Changing a nanobody against a haloacid dehalogenase

The target was a haloacid dehalogenase from Alkalispirochaeta, with this sequence: MRGAVAIFDIDSTIMDTAPRNFRILREVAREYPVIAPAVEQLSVGDMGWNILDALETRMALPESLTRDISRFWSERFFTNHYALEDAPYQGVAEILWWIQREGGLLVYLTGRDEPGMAEGTRESFLRANLPAGEGTRFILKPDFETPDLVFKRRALEDIACLGTVWIAVENEPVNANLFARTFPDARVLLIDTITSPNPEIPDPEVIRFCRYGPD

The starting nanobody, numbered sequentially along its chain, was: QVQLVESGGGLVQPGGSLRLSCAASGFTVSSYVMGWFRQDPGKEREFVAALSAEGDRTAYADSVKGRFTISRDNAKNTLYLQMNNPKPEDTAVYYCARLFGPRFTLSGSWYIYWGQGTQVTVSS

The predicted pose of the binder on its target:
């Protein structure tokens, strides 16, 4: 695999963010006891893209409470400390180490922002025994405000200079489509995990899968 | 029920002006980050402009800076996009959107409520 580049997104591709969201949900229930009975009925497996969707399956939320919960969430979700709650999806570590053993370059291309999450991201990989040293590159957004798609498009130009991209893995169709259009000879895989609302339709050449499995 | 309804689209001449409106219901527009996005057929939606909840921060795509202005009228619970000196490449469906959380971002995946869109066509 010398000169070969593999691109992986992090959130909902390598790292399951459900534990992070569930911790935040339990913490906000202590701050706003009115939601505690509803939160007690929920588990980490009930977490989707945002914590309000899960909560609304158990109770109606006034707009002011929704706003307060969203603020509490955003103050915590995009931070080094809470990134440590993430757990890798089953089977992904084996794939990442296999790529490393074969001499491939792992590029972790993420919409996480450098100031808010770079240290926690690297620490979470180390704690989870994922490749994070030699033969890896972490490419994070320079600031929180930059649009993800603009950032990833620009980053793909730089990544192309590192070698031949043979595989790219994403959970968001819009990003998978970008990768497929940028690297037509690469295999672009779309994992069926947690996706933002109103997703684009994957291009026909994008390969869908449900979980990392035995190959 | 969160709803966003865009209006004010139509045909405009290059160098003219047009103002898009987004009537919001089910929430207070000044409590959230609001944005405008646009999409050509067969392409991804692209960021155009955003306004912070406090109203003190704005951001624009490089392609529209100096020509487009985002604003709002809190009394009418309405967001605006003033389009001055439009160009043929500004032809698109324009969408109003509300951010999920309060933290200012231009990434479209964090905008979870969207309107149905309004067509803007800039004649050549």
């Amino acid at each position: 695999m010398r000169g070969a580049v593999a691109i992986f997104d992090i959130d909902s591709t390598i790292m399951d963010t459900a534990p992070r969201n569930f911790r935040i949900l339990r913490e906000v229930a202590r701050e706003y006891p009115v939601i505690a009975p509803a939160v007690e009925q929920l588990s980490v497996g009930d977490m989707g893209w945002n914590i309000l969707d899960a909560l609304e399956t158990r109770m109606a939320l006034p707009e002011s409470l929704t706003r307060d919960i969203s603020r509490f969430w955003s103050e915590r979700f995009f931070t080094n400390h809470y990134a440590l709650e993430d757990a890798p999806y089953q089977g992904v570590a084996e794939i990442l180490w296999w790529i490393q053993r074969e001499g491939g370059l792992l590029v972790y291309l993420t919409g996480r922002d450098e100031p808010g999450m770079a240290e926690g991201t690297r620490e979470s990989f180390l704690r989870a025994n994922l490749p994070a040293g030699e033969g890896t590159r972490f490419i994070l957004k320079p600031d929180f405000e930059t649009p993800d798609l603009v950032f990833k498009r620009r980053a793909l130009e730089d990544i192309a200079c590192l070698g031949t991209v043979w595989i790219a893995v994403e959970n968001e169709p819009v990003n998978a489509n970008l990768f497929a259009r940028t690297f037509p000879d690469a295999r672009v895989l779309l994992i069926d995990t947690i996706t933002s609302p109103n997703p684009e339709i994957p291009d026909p050449e994008v390969i869908r899968f449900c979980r990392y499995g035995p190959d | 029920q969160v709803q966003l309804v865009e209006s004010g689209g139509g045909l405009v001449q290059p160098g003219g002006s047009l103002r898009l409106s987004c009537a919001a219901s089910g929430f207070t527009v000044s409590s959230y980050v609001m944005g405008w996005f646009r999409q050509d057929p067969g392409k991804e939606r692209e960021f155009v402009a955003a306004l912070s909840a406090e109203g003190d921060r704005t951001a624009y795509a490089d392609s529209v800076k100096g020509r487009f202005t985002i604003s709002r009228d809190n009394a009418k619970n309405t967001l605006y996009l003033q389009m001055n000196n439009p160009k043929p490449e500004d032809t698109a469906v324009y969408y109003c959107a509300r951010l999920f959380g309060p933290r200012f971002t231009l990434s479209g995946s964090w905008y979870i409520y969207w309107g149905q869109g309004t067509q803007v066509t800039v004649s050549s």

Every structure and binding outcome here was predicted by computation, and none was measured.

The first step was L106V, in the binder's CDR3, and predicted affinity was lower. L106 had lain against target E145 and P147, with its backbone hydrogen-bonded to that of E145. The valine variant could not be placed with confidence. Valine is shorter and branches next to the backbone, so it may have fitted this target loop less well. The starting design remained the template, the best design so far and the basis for the next change.

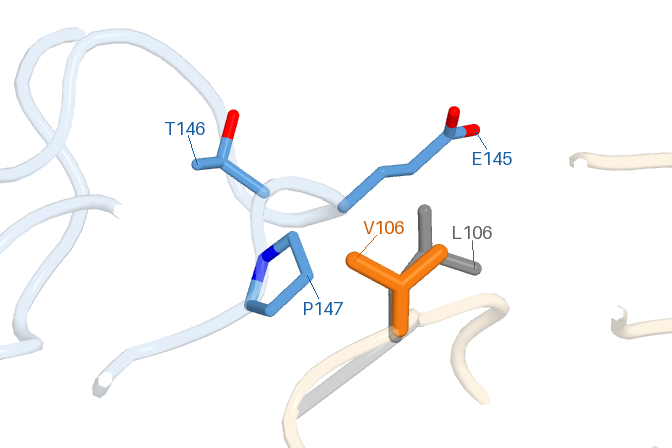
L106V overlaid on the earlier pose near target E145, T146 and P147, with the old side chain gray, the new one orange and the target blue. Here and below, any dashes link polar atoms that lie close in one sampled model; the text counts only contacts that most of the models share.

Next came T28E/F104L, which was expected to hurt binding. In CDR1, T28 had only grazed target E63, while F104 in CDR3 had rested on target E145. No reliable pose emerged. An acid near another acid, or the loss of a broad aromatic face, could each have been responsible.

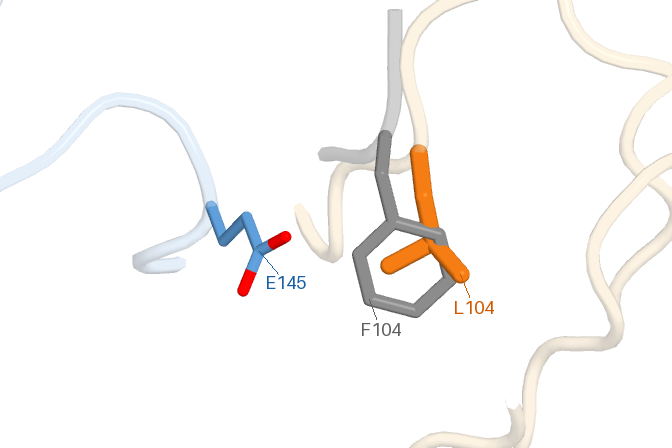
F104L beside target E145.

With S107T, in CDR3, predicted affinity was much higher. The serine had touched target P147 and D148, hydrogen-bonding to both the side chain and backbone of D148. Threonine kept those bonds and added bonds to target K141 and the backbone of T146. Nearby, binder S109 gained packing and a backbone hydrogen bond with target W49, while binder I112 lost touch with that tryptophan. Threonine retains the hydroxyl, and its extra methyl group plausibly held it in a better orientation. This design became the template.

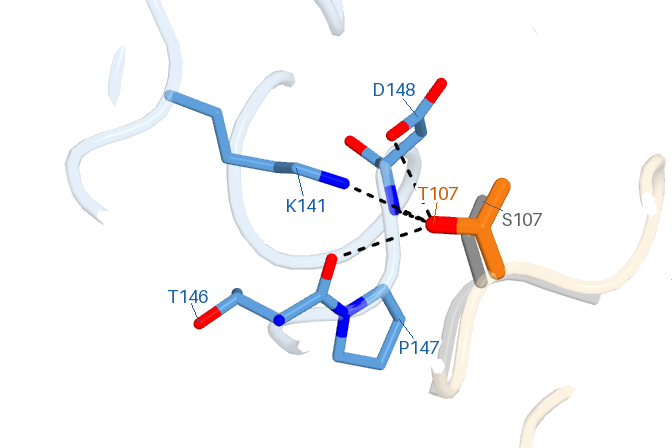
S107T among target K141, T146, P147 and D148.

F104R/I112R ranked far worse. These CDR3 residues had packed against target E145 and P197, respectively, and with two arginines the model found no convincing complex. A positive charge near E145 might look attractive, but both changes traded a hydrophobic surface for a flexible, charged one, and their effects could not be separated.

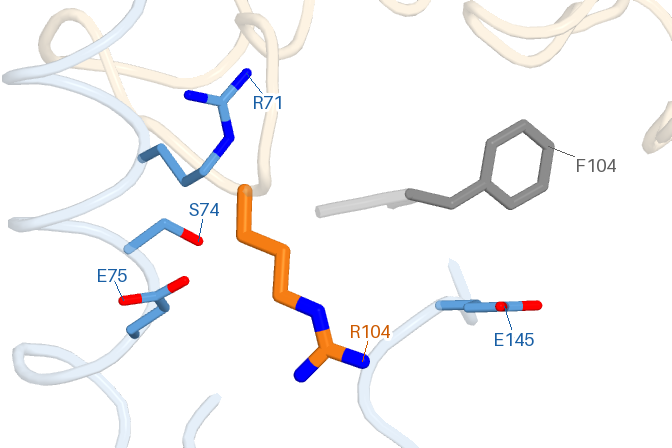
F104R overlaid on the earlier pose, with target R71, S74, E75 and E145.

The following step, S109I/W110I, was predicted to be strongly deleterious. S109 had sat against target W49, and W110 against an aromatic cluster made of target W49, W73, F77 and F78. The variant had no dependable pose. Isoleucine probably could not cover that cluster as an indole ring did, although added bulk at 109 may also have mattered.

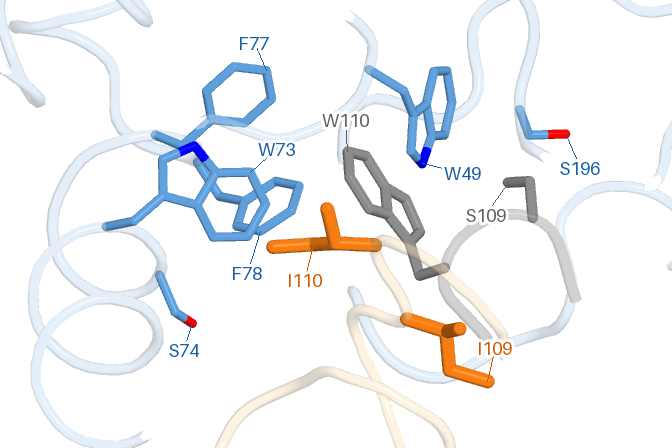
S109I/W110I overlaid on the earlier pose, with target W49, W73, S74, F77, F78 and S196.

S31D, a single change in CDR1, was expected to hurt a great deal. The serine had only brushed target R67, and the aspartate variant could not be confidently positioned. Target E63 lay in the same region, so repulsion was conceivable, but so light a contact did not explain so large an effect.

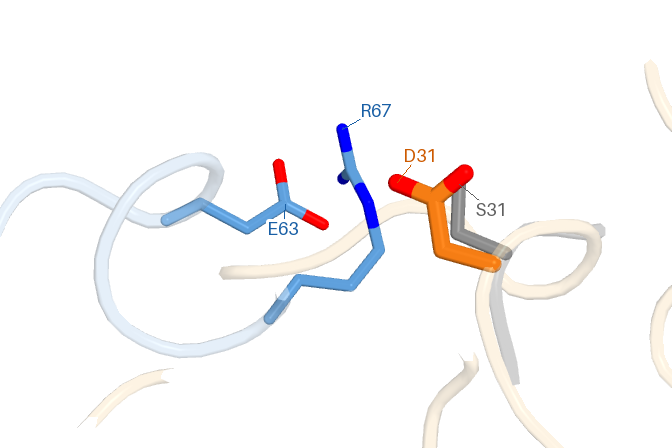
S31D overlaid on the earlier pose near target E63 and R67.

For R103N/S109H, predicted affinity was far lower. Binder R103 had leaned on target F144, and S109 on target W49; afterwards the binding mode was uncertain. Asparagine lacks arginine's long reach across an aromatic ring, and histidine needs more room than serine. Both larger residues tried at 109 had now fared badly, but each had come with a second change.

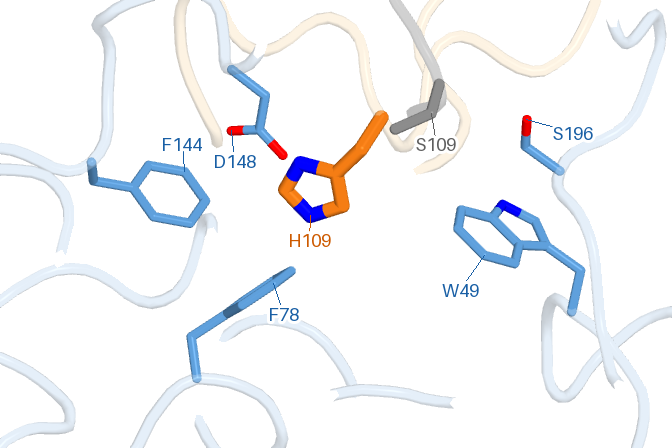
S109H overlaid on the earlier pose, with target W49, F78, F144, D148 and S196.

L106W ranked much worse than the template. No trustworthy pose replaced the one in which leucine had met target E145 and P147. Since the smaller valine had also ranked worse, the site seemed to call for leucine's particular size and shape, beyond simple hydrophobicity.

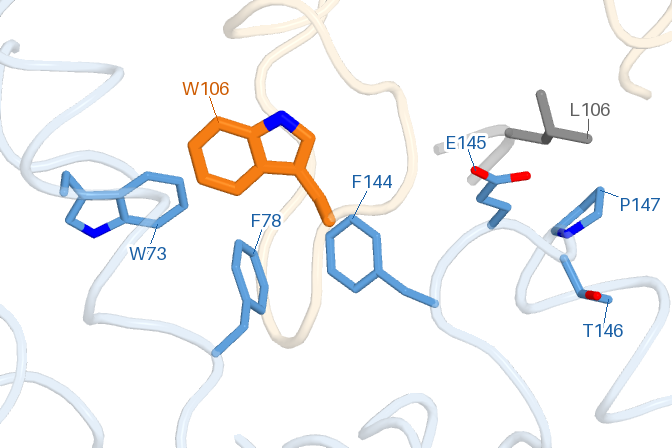
L106W overlaid on the earlier pose, with target W73, F78, F144, E145, T146 and P147.

Then came G101V/P102A, in CDR3, and it was predicted to be beneficial. The glycine had scarcely reached target S70, whereas valine nestled against target W73, F78 and F144. The proline had packed on target R71 and S74; alanine stayed on R71 and made a backbone hydrogen bond to S74. Binder F100 also gained a backbone bond to target S70, while S109 lost its bond to W49. Valine may have filled a hydrophobic gap, and replacing proline frees a backbone NH, so either could have contributed. Both were carried into the template.

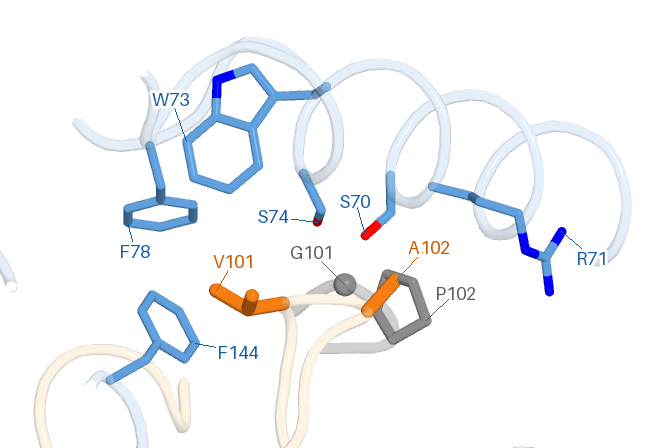
G101V/P102A with target S70, R71, W73, S74, F78 and F144.

F100T/L106Q was expected to hurt badly. F100 had covered target N50, L52 and W73 and bonded through its backbone to S70, but threonine made only glancing contact with N50 and S70. Glutamine at 106 preserved the backbone bond and the packing on target E145 and P147. The contacts thus pointed toward the missing phenyl ring, though neither change was tested alone.

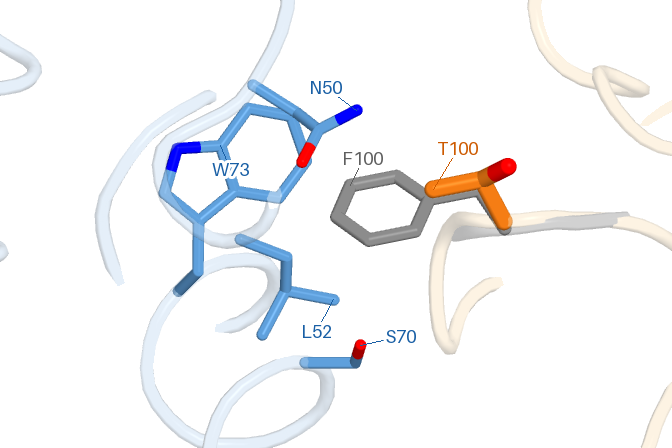
F100T with target N50, L52, S70 and W73.

Predicted affinity was much lower with V101I/T105I. V101 had occupied the aromatic patch of target W73, F78 and F144, while T105 had packed on F144 and hydrogen-bonded to its backbone. The variant yielded no credible pose. Isoleucine has no hydroxyl to offer at 105, and it added bulk at 101, so this step alone left both explanations open.

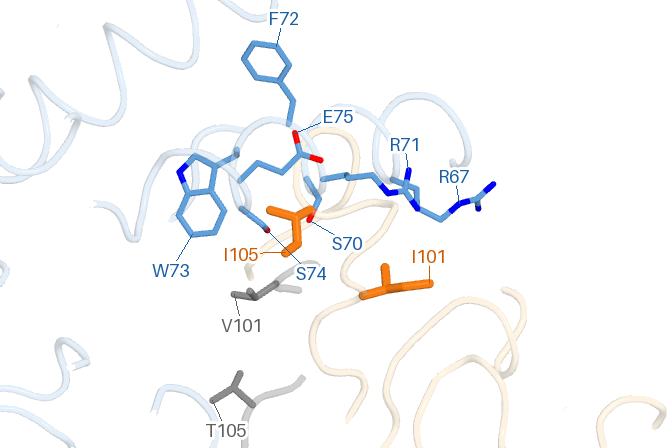
V101I/T105I overlaid on the earlier pose, with target R67, S70, R71, F72, W73, S74 and E75.

R57P/F104E ranked far worse. In CDR2, R57 had formed a salt bridge with target E145, the residue on which F104 rested. Proline made no lasting contact, and the binder adopted a different pose, with E104 paired to target R208. Removing a positive partner for E145 while placing an acid beside it probably disfavored the original arrangement, and the new salt bridge did not compensate.

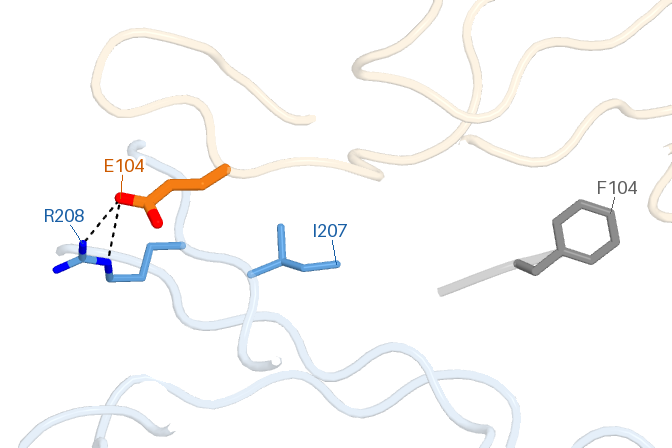
F104E near target I207 and R208, with the old binder overlaid on the new pose.

G108E, in CDR3, was expected to help. The glycine had made no persistent contact, and the glutamate's only notable neighbor on the target was E200, a like charge. The contacts did not explain the gain. Replacing a flexible glycine might have steadied the loop, but that was conjecture. E108 joined the template.

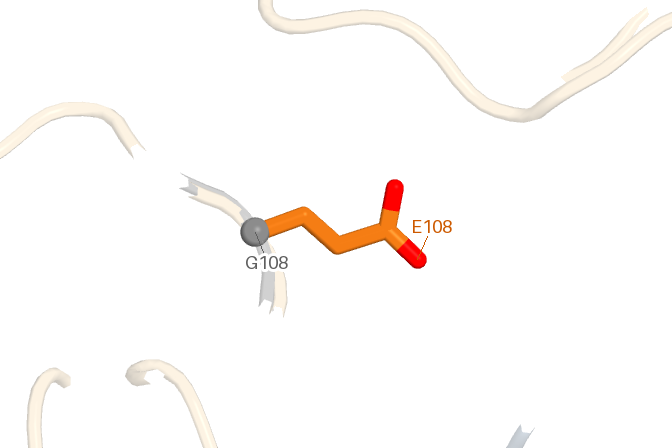
G108E, with no target residue close enough to be drawn.

G26A was predicted to be neutral. Glycine and alanine alike only skimmed target E63, so a methyl group at this edge of CDR1 apparently had little to add or disturb. The template kept its glycine.

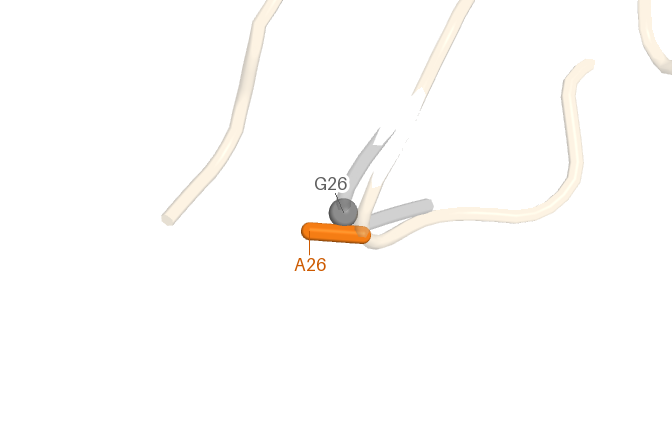
G26A, with no target residue near enough to appear.

The step V101P/A102P was predicted to be highly deleterious. At 101, proline still touched target W73 but lost F78 and F144. At 102, it packed on target S70 and R71 without the backbone bond to S74. Binder F100 gained contact with target W49, and I112 a backbone bond to target N198, but binder Y32, Q39 and E44 lost contacts with target R67, E200 and L149, respectively. Consecutive prolines, rigid and lacking backbone NH groups, likely reshaped the loop and shifted the wider interface.

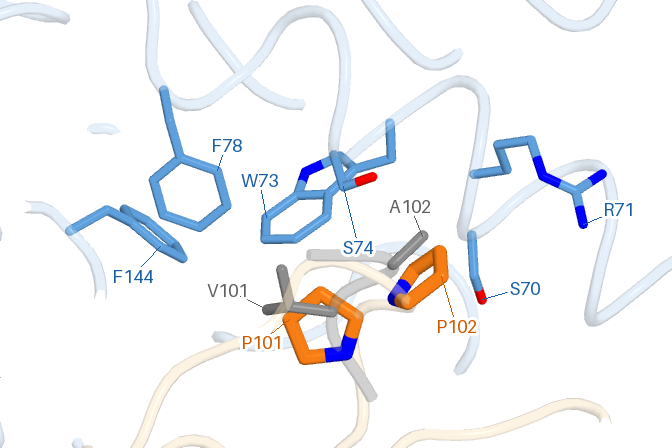
V101P/A102P with target S70, R71, W73, S74, F78 and F144.

V101I on its own ranked about the same as the template. Isoleucine met target W73, F78 and F144 just as valine had, although binder R98 lost its salt bridge to target E63 and F100 its packing on target S70. The patch apparently accepted either branched side chain. That cast suspicion on T105I in the earlier pair, with the caveat that the template had since acquired E108. Valine stayed.

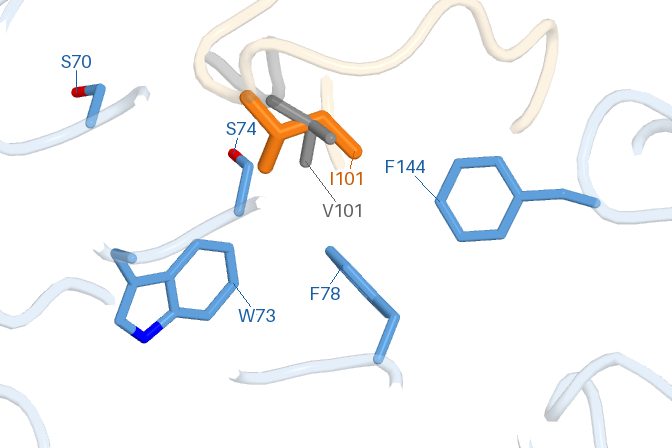
V101I with target S70, W73, S74, F78 and F144.

With L106Q/T107S, predicted affinity was lower. Glutamine kept the backbone bond to target E145 and the contact with P147, but no longer packed on E145. Serine held only a hydrogen bond to target D148, giving up threonine's bonds to K141 and the backbones of T146 and D148. Binder E108 gained contacts with target L149, and F100 with W49, while framework Q39 and R45 lost their hydrogen bonds to the target's N198 to E200 stretch. The decline fitted the earlier advantage of threonine, though glutamine may have shared in it.

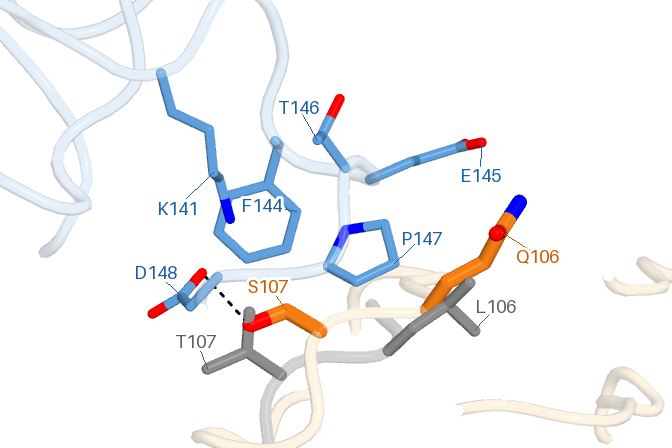
L106Q/T107S with target K141, F144, E145, T146, P147 and D148.

The best design overall was therefore the template carrying G101V/P102A/S107T/G108E. It ranked far better than the start and had a confidently predicted interface. Its sequence was: QVQLVESGGGLVQPGGSLRLSCAASGFTVSSYVMGWFRQDPGKEREFVAALSAEGDRTAYADSVKGRFTISRDNAKNTLYLQMNNPKPEDTAVYYCARLFVARFTLTESWYIYWGQGTQVTVSS

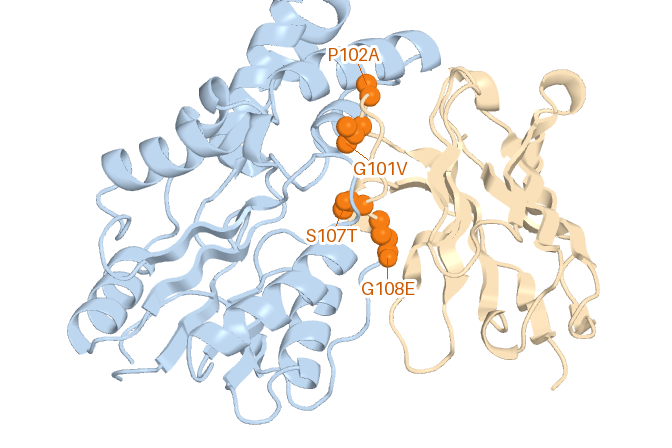
The final complex, with the target pale blue, the binder pale orange and the side chains that differ from the start as orange spheres.

Taken together, the predictions favored a CDR3 that covered the target's aromatic surface. That meant phenylalanine at binder position 100 against target L52 and W73, valine or isoleucine at 101 against W73, F78 and F144, and tryptophan at 110 against W49, W73 and F78. Alanine at 102 allowed a backbone bond to target S74. Along the target loop from F144 to D148, they favored binder R103 and F104 for packing, a hydroxyl at 105, leucine at 106 and, most clearly, threonine at 107. Glutamate was preferred to glycine at 108 for unclear reasons. Around this core, binder R57, R98 and E44 formed modelled salt bridges with target E145, E63 and the R153 and R181 pair, respectively.

The predictions argued against valine or tryptophan at binder position 106 and aspartate at 31. Less certainly, because the changes came in pairs, they also argued against prolines at both 101 and 102, larger residues at 109, losing R57, and giving up the aromatic rings at 100, 104 or 110.